Interviewer: How does a nanobody grip a site that mixes exposed strand backbone, oily helix side chains and an acidic tail? The target is a tail assembly chaperone from an unclassified Caudoviricetes phage.

Target: MTMNKTTGQFETADGTVHEGIRIMLQDKLQLERTARIKKWDVQESPFTTTAFLVWHAAKREKITELSFEEFSDQIIDATMDTEGDDSDLAQS

Starting nanobody: EVQLQASGGGLVQPGGSLRLSCAASGITLSFYSMSWYRQAPGKQREVVATIGGSGRTKYQDSVEGRFTISRDMAKNTVYLQMNSLKPEDTAVYFCNAEDIIFPGTEYWGQGTQVTVSS

Predicted structure:
Amino acid sequence: MTMNKTTGQFETADGTVHEGIRIMLQDKLQLERTARIKKWDVQESPFTTTAFLVWHAAKREKITELSFEEFSDQIIDATMDTEGDDSDLAQS
Amino acid sequence: EVQLQASGGGLVQPGGSLRLSCAASGITLSFYSMSWYRQAPGKQREVVATIGGSGRTKYQDSVEGRFTISRDMAKNTVYLQMNSLKPEDTAVYFCNAEDIIFPGTEYWGQGTQVTVSS
Repeated sequence: MTMNKTTGQFETADGTVHEGIRIMLQDKLQLERTARIKKWDVQESPFTTTAFLVWHAAKREKITELSFEEFSDQIIDATMDTEGDDSDLAQS
Repeated sequence: EVQLQASGGGLVQPGGSLRLSCAASGITLSFYSMSWYRQAPGKQREVVATIGGSGRTKYQDSVEGRFTISRDMAKNTVYLQMNSLKPEDTAVYFCNAEDIIFPGTEYWGQGTQVTVSS
């Protein structure tokens, strides 16, 4: 059984794509805390949830200096994937 | 409660086509890596195709070019279009959802039988 990882990516308005951003436990814990404070319904807010996780990881990795609000206003899109299912298919 | 309901299996001749569906409830597809697995008698379950949160797809080498995984976000449903079917594709096919945010948490659907024989 391979350990799966959460990764994120985002595209800026100038067409630049930042990918391979590792979303760590600390980013997930901060989502949980922030969602409680902001009263986000994580299950019904897929875009906010995804944007926050990708942003928080990107900020921690110093890929962006933007605040969450600025990031949300300026990026074209943010998505997440798991790494590990891809590895399993590549190996089979 | 999370439920994955797979359907669309059947008996087809070699060269035929089938479309499998996996209707999901209790999850949002954006947060899940959705996969089709298959298990032939006496063999281990193997992953056939995966569609990630971004919509990126991956395929087992033996089905690439013949199978297409896709999803309809409005219907919360994942599909496997299987073309140019071969006897080797005979198996029970299962839908799987793995949590992207908390990998390792998985849900499985009931299997649907695909039989390819002349």

Designer: It has to offer hydrogen-bond partners in some places and nonpolar surface in others. Every structure and binding effect here is a model's prediction, not an experimental finding. Numbering runs sequentially along each chain, without an antibody scheme.

Interviewer: The first round puts glutamate in place of the binder's Asp99, in CDR3.

Designer: It ranks lower, so the starting design remains the running best. Aspartate only grazes the target's Thr82, and the longer acid leaves no reliable pose. That faint contact doesn't explain the loss.

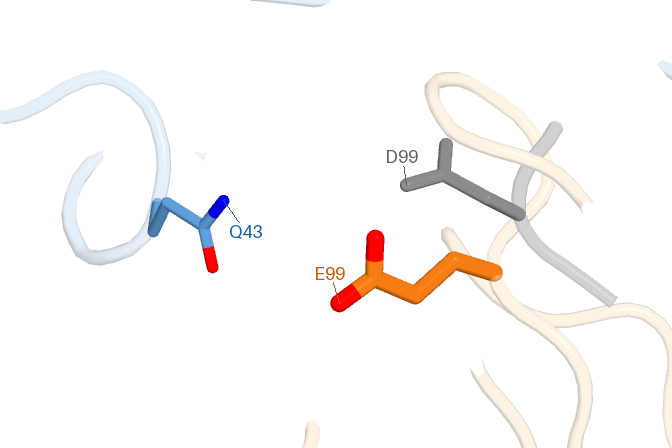
Glutamate in place of Asp99 near the target's Gln43, with old side chains gray, new ones orange and target residues blue. Each close-up shows one of several predicted models, with close polar atoms joined by dashes; the text goes by what most predictions agree on, which may be fewer bonds.

Interviewer: What about glutamate in place of Ser33, in CDR1?

Designer: The ranking holds level, and serine stays. Glutamate turns a marginal contact with the target's Thr82 into a hydrogen bond, to no evident benefit.

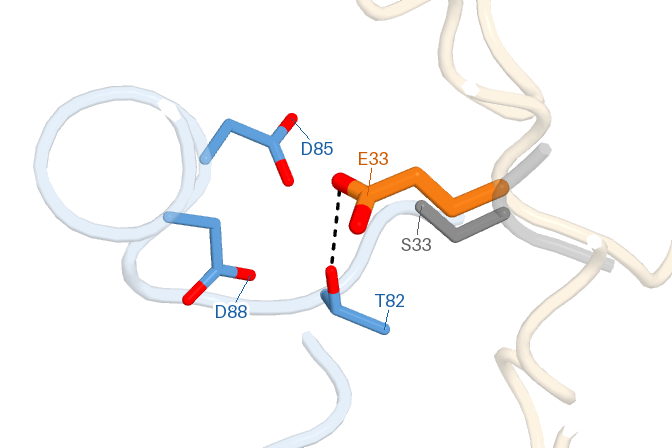
Glutamate in place of Ser33, with the target's Thr82, Asp85 and Asp88.

Interviewer: And threonine in place of CDR2's Gly53, with lysine in place of CDR3's Ile101?

Designer: The pair ranks far lower and is dropped. Gly53's backbone bonds to the target's Asp81, while Ile101 lies against the target's Lys28, Leu53 and Met80. The variant has no dependable pose. Crowding at 53 or a charge beside Lys28 could each be responsible.

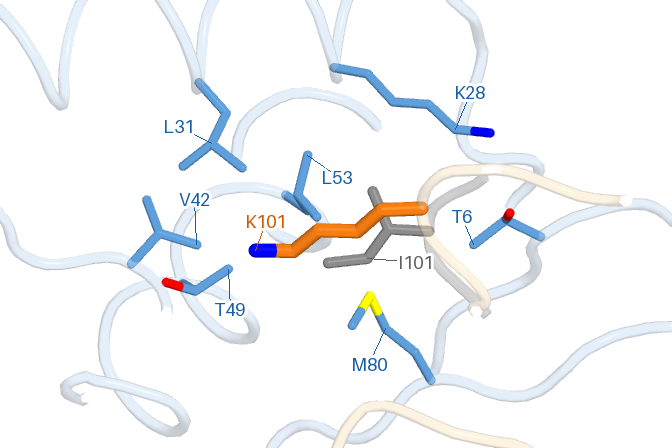
Lysine in place of Ile101, overlaid on the earlier pose, with the target's Lys28, Leu53 and Met80.

Interviewer: Next come glutamine in place of Gly52 and lysine in place of Tyr59, both in CDR2.

Designer: Together they rank higher and become the running best. Glycine hardly reaches the target's Asp81; glutamine rests against it and hydrogen-bonds to Thr82's backbone and side chain. Position 59 trades a brush with the target's Leu89 for a backbone bond to Ala90. This round alone cannot divide the credit.

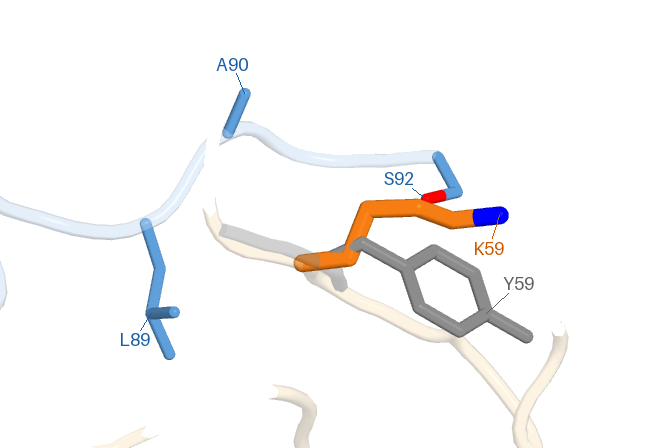
Lysine in place of Tyr59, with the target's Leu89, Ala90 and Ser92.

Interviewer: Suppose we put serine in place of both Gly53 and CDR3's Ile100?

Designer: That ranks far lower, and both originals stay. Ile100 covers the target's Met80, Asp81 and Thr82, and its backbone bonds to Thr6. With the serines, the binder cannot be placed reliably. Lost nonpolar bulk is one possible cause, a side chain at 53 another.

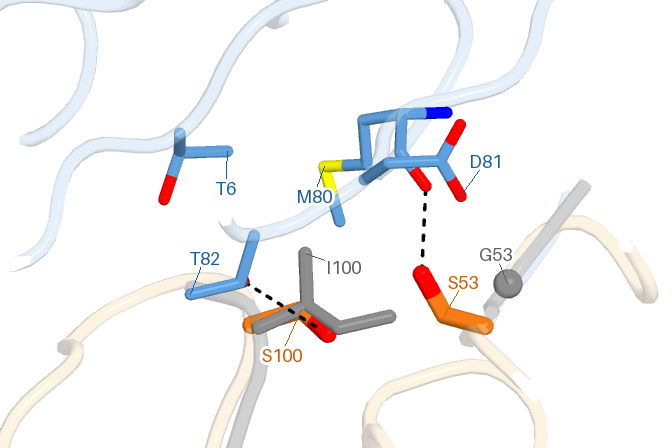
Serine in place of Ile100 and Gly53, with the target's Thr6, Met80, Asp81 and Thr82.

Interviewer: What happens with tyrosine back in place of Lys59?

Designer: The rank is about the same, so lysine remains. The bond to the target's Ala90 goes, as does the binder's Arg56 contact with Gln91. Since that costs nothing evident, Gln52 probably supplied the earlier gain.

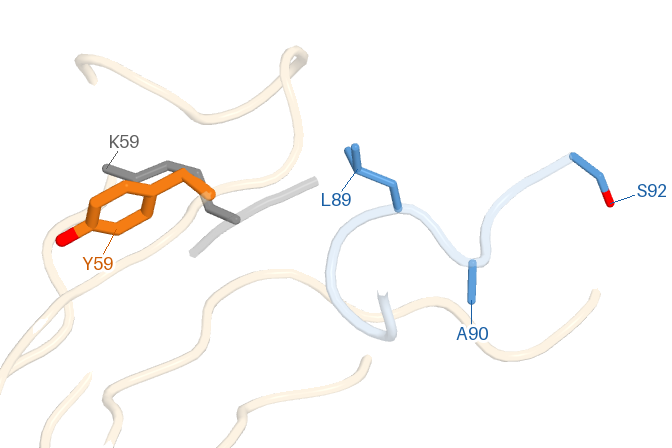
Tyrosine in place of Lys59, with the target's Leu89, Ala90 and Ser92.

Interviewer: And tyrosine in place of Ser54, in CDR2?

Designer: It ranks far lower and is discarded. Serine sits against the target's Thr79 and bonds to Asp81 through both backbone and hydroxyl. Tyrosine yields no trustworthy pose, plausibly because its ring cannot fit where that small side chain does.

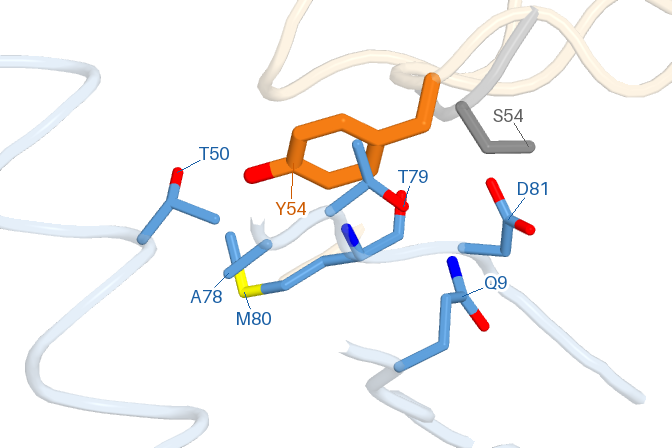
Tyrosine in place of Ser54, overlaid on the earlier pose, with the target's Thr79, Met80 and Asp81.

Interviewer: How does leucine in place of Phe31 fare, in CDR1?

Designer: It ranks higher, giving a new running best. Phenylalanine meets the target's Pro46 and Thr49; leucine keeps Pro46 and exchanges Thr49 for Gln43. The smaller, branched side chain may fit this helical surface better. The binder's Arg56 also gains a salt bridge to the target's Glu83.

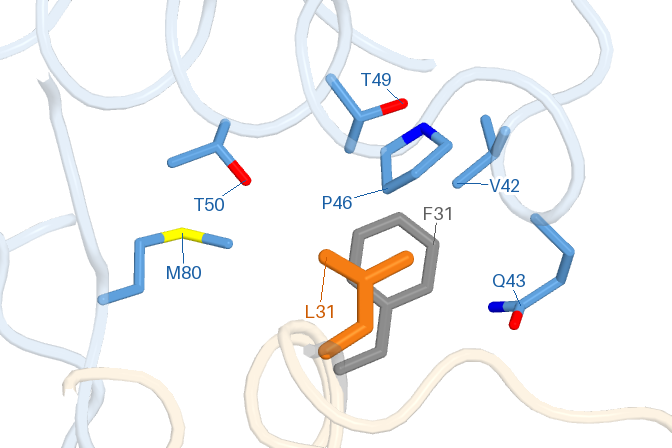
Leucine in place of Phe31, with the target's Gln43, Pro46 and Thr49.

Interviewer: Now proline in place of Gln52, with leucine in place of CDR3's Pro103?

Designer: Far lower, with no convincing pose, so neither is kept. Proline cannot make glutamine's side-chain bonds to the target's Thr82. Leucine removes a ring that rests on the target's Asn4 and probably shapes CDR3. Either edit could do the damage.

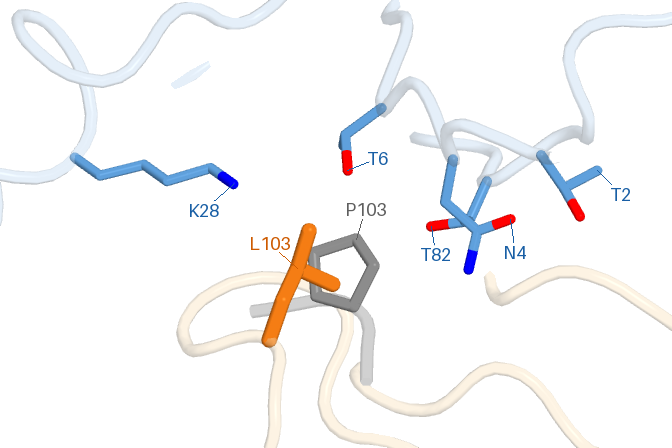
Leucine in place of Pro103, with the target's Asn4, Thr6 and Lys28.

Interviewer: What about leucine in place of Ile100?

Designer: It ranks lower, and isoleucine stays. Leucine keeps the same target partners, and the binder's Gly53 gains a backbone bond to Met80. But the binder's Ile101 loses Met80, Pro103 loses Asn4, and Arg56 loses Glu83. Moving the side-chain branch seems to unsettle the neighbors.

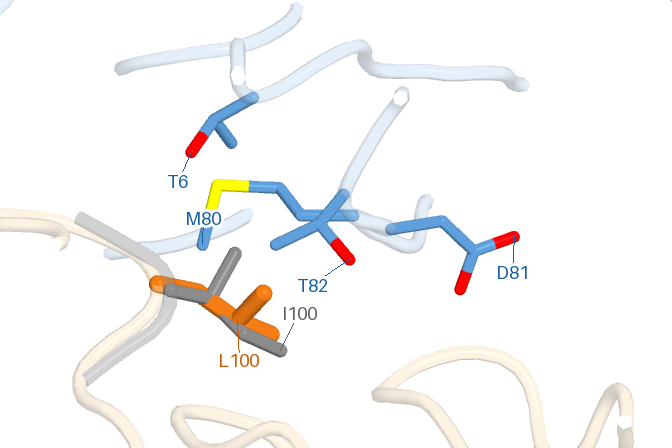
Leucine in place of Ile100, with the target's Thr6, Met80, Asp81 and Thr82.

Interviewer: And isoleucine in place of Ser30, in CDR1?

Designer: This ranks higher and takes over as the running best. Serine only skims the target's Pro46 and Met80, whereas isoleucine nestles against Pro46 and Phe47. Covering those nonpolar rings likely explains the gain, which comes despite losing the binder's salt bridge from Arg56 to Glu83.

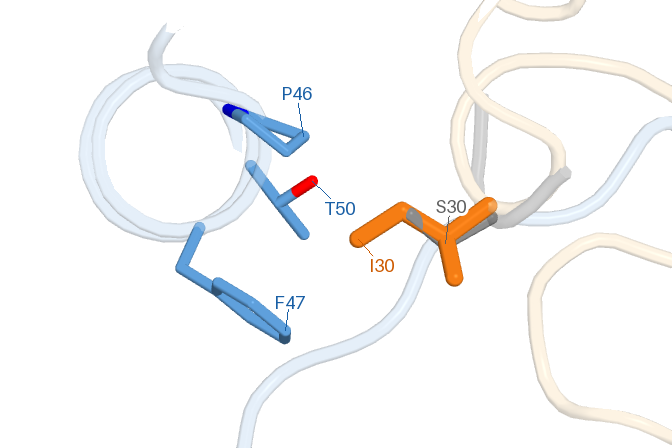
Isoleucine in place of Ser30, with the target's Pro46, Phe47 and Thr50.

Interviewer: What does glutamine in place of Pro103 do?

Designer: The design ranks far lower, so proline remains. Glutamine keeps contact with the target's Asn4 and adds hydrogen bonds to its backbone and to Thr6. Those contacts don't explain the fall; I infer that proline's rigidity matters more.

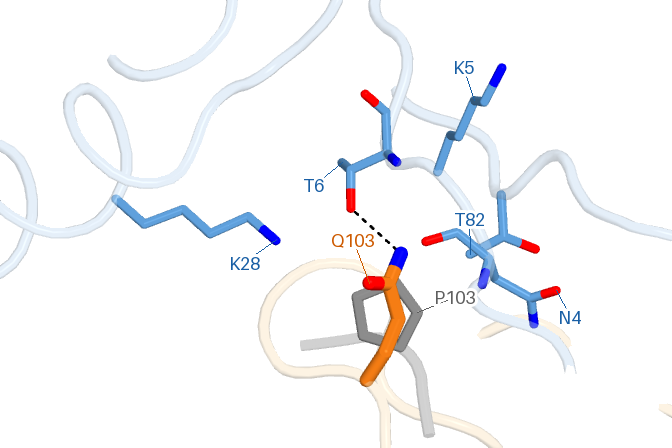
Glutamine in place of Pro103, with the target's Asn4, Lys5 and Thr6.

Interviewer: With Ile30 present, how is leucine in place of Ile100?

Designer: Again it ranks lower and is set aside. Its own contacts persist, and the binder's Gly53 and Glu98 gain contacts with the target's Met80 and Asn4, respectively. Ile101 once more loses Met80, which may be the real cost.

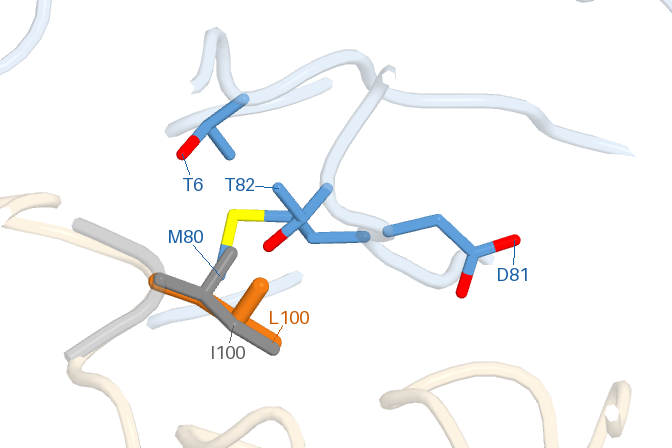
Leucine in place of Ile100, with the target's Thr6, Met80, Asp81 and Thr82.

Interviewer: And glutamine in place of Thr57, in CDR2?

Designer: The rank is essentially unchanged, and threonine stays. It bonds through backbone and side chain to the target's terminal Ser92, while glutamine finds no lasting partner. That chain end may be too mobile to contribute much.

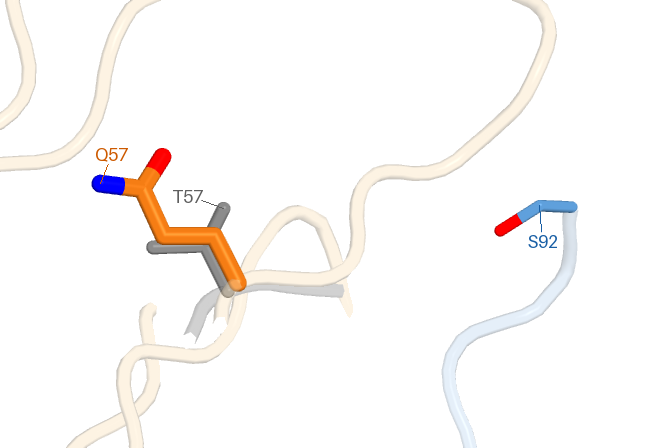
Glutamine in place of Thr57, with the target's Ser92.

Interviewer: How about tyrosine in place of Lys59 alongside glutamine in place of Pro103?

Designer: The combination ranks far lower and is rejected. Glutamine bonds to the target's Thr6, while the binder's bonds from 59 to Ala90 and from Lys58 to Asp86 disappear. The separate edits point to losing proline as the likely cause.

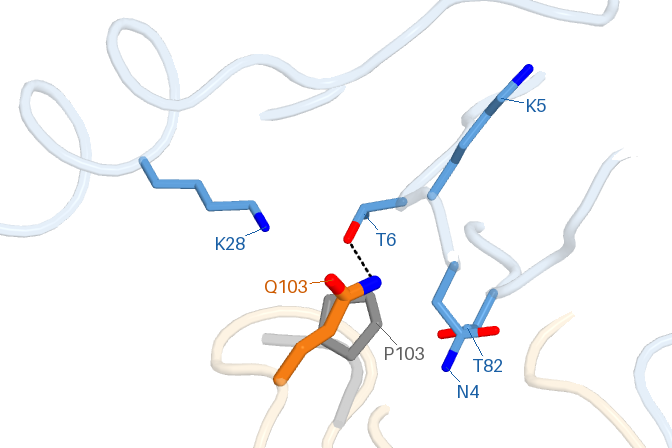
Glutamine in place of Pro103, with the target's Asn4, Lys5 and Thr6.

Interviewer: And alanine in place of Ser33, with tyrosine in place of Lys59?

Designer: They rank level with the running best, which stands. Alanine, like serine, scarcely meets the target's Thr82, and tyrosine gives up Ala90 for a light touch on Leu89. Both positions look tolerant.

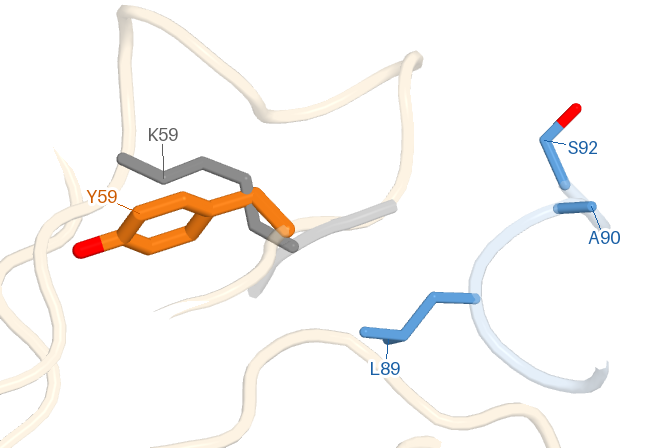
Tyrosine in place of Lys59, with the target's Leu89, Ala90 and Ser92.

Interviewer: What if leucine in place of Ile100 accompanies glutamine in place of Pro103?

Designer: That ranks far lower, and neither carries forward. Position 100 loses the target's Asp81, Ile101 loses Met80, and Lys58 loses Asp86. New bonds from glutamine to the target's Asn4 and from the binder's Tyr32 to Gln43 don't compensate. Each edit also hurts alone.

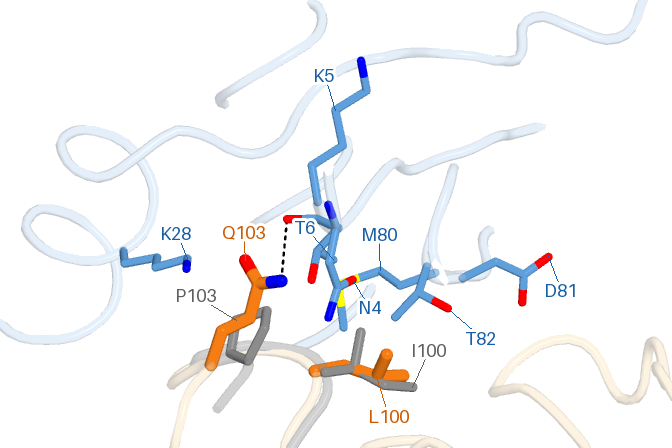
Leucine in place of Ile100 and glutamine in place of Pro103, with the target's Asn4, Met80 and Thr82.

Interviewer: And tyrosine in place of Lys59 by itself, on this running best?

Designer: It ranks neither higher nor lower, so lysine stays. The backbone bond to the target's Ala90 again gives way to a glancing contact with Leu89, and again seems dispensable.

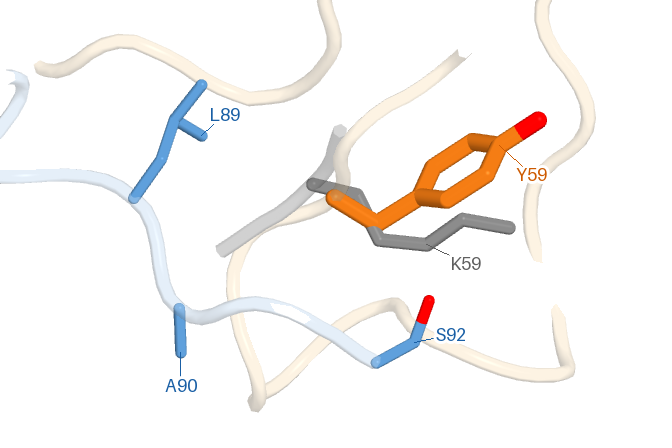
Tyrosine in place of Lys59, with the target's Leu89, Ala90 and Ser92.

Interviewer: What about serine in place of Thr28, in CDR1?

Designer: The two rank about equally, and threonine remains. Serine still touches the target's Pro46 and bonds to Gln43, now through its own backbone, so threonine's methyl appears unnecessary.

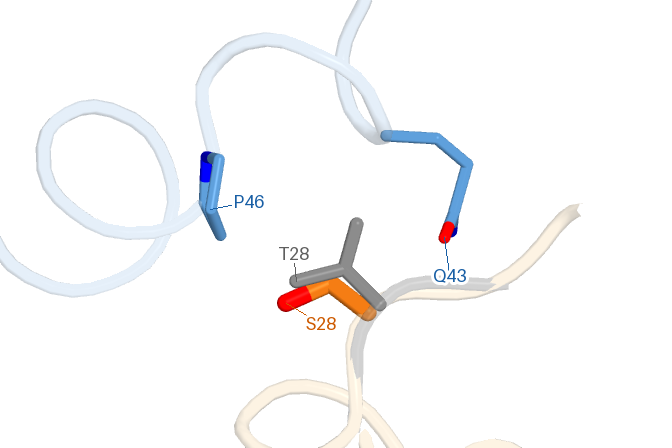
Serine in place of Thr28, with the target's Gln43 and Pro46.

Interviewer: Which design is best overall?

Designer: The one carrying Ile30, Leu31, Gln52 and Lys59. It ranks far higher than the start, with moderate confidence in its predicted interface.

Final nanobody: EVQLQASGGGLVQPGGSLRLSCAASGITLILYSMSWYRQAPGKQREVVATIQGSGRTKKQDSVEGRFTISRDMAKNTVYLQMNSLKPEDTAVYFCNAEDIIFPGTEYWGQGTQVTVSS

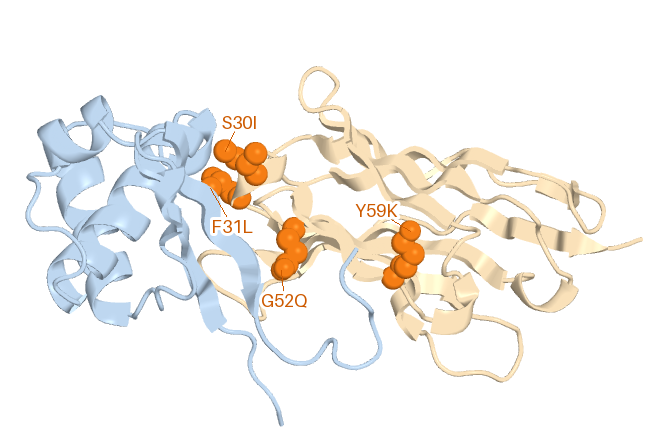
The final complex, with the target pale blue, the binder pale orange and side chains differing from the start as orange spheres.

Interviewer: So what does this target want from a binder?

Designer: The predictions favor branched nonpolar side chains at binder positions 30 and 31, around the target's Pro46. Along its Thr79 to Thr82 strand, they favor hydrogen bonds from Gln52 and a small Ser54. Gly53 and Ile101 are safest kept, though neither was edited alone. In CDR3, they favor Asp99, Ile100 against the target's Met80, and Pro103 beside its Asn4. Binder positions 28, 33, 57 and 59 tolerate the edits tried.

They argue against a bulky ring at 54, lengthening the acid at 99, shifting the branch at 100, and trading Pro103 for extra hydrogen bonds.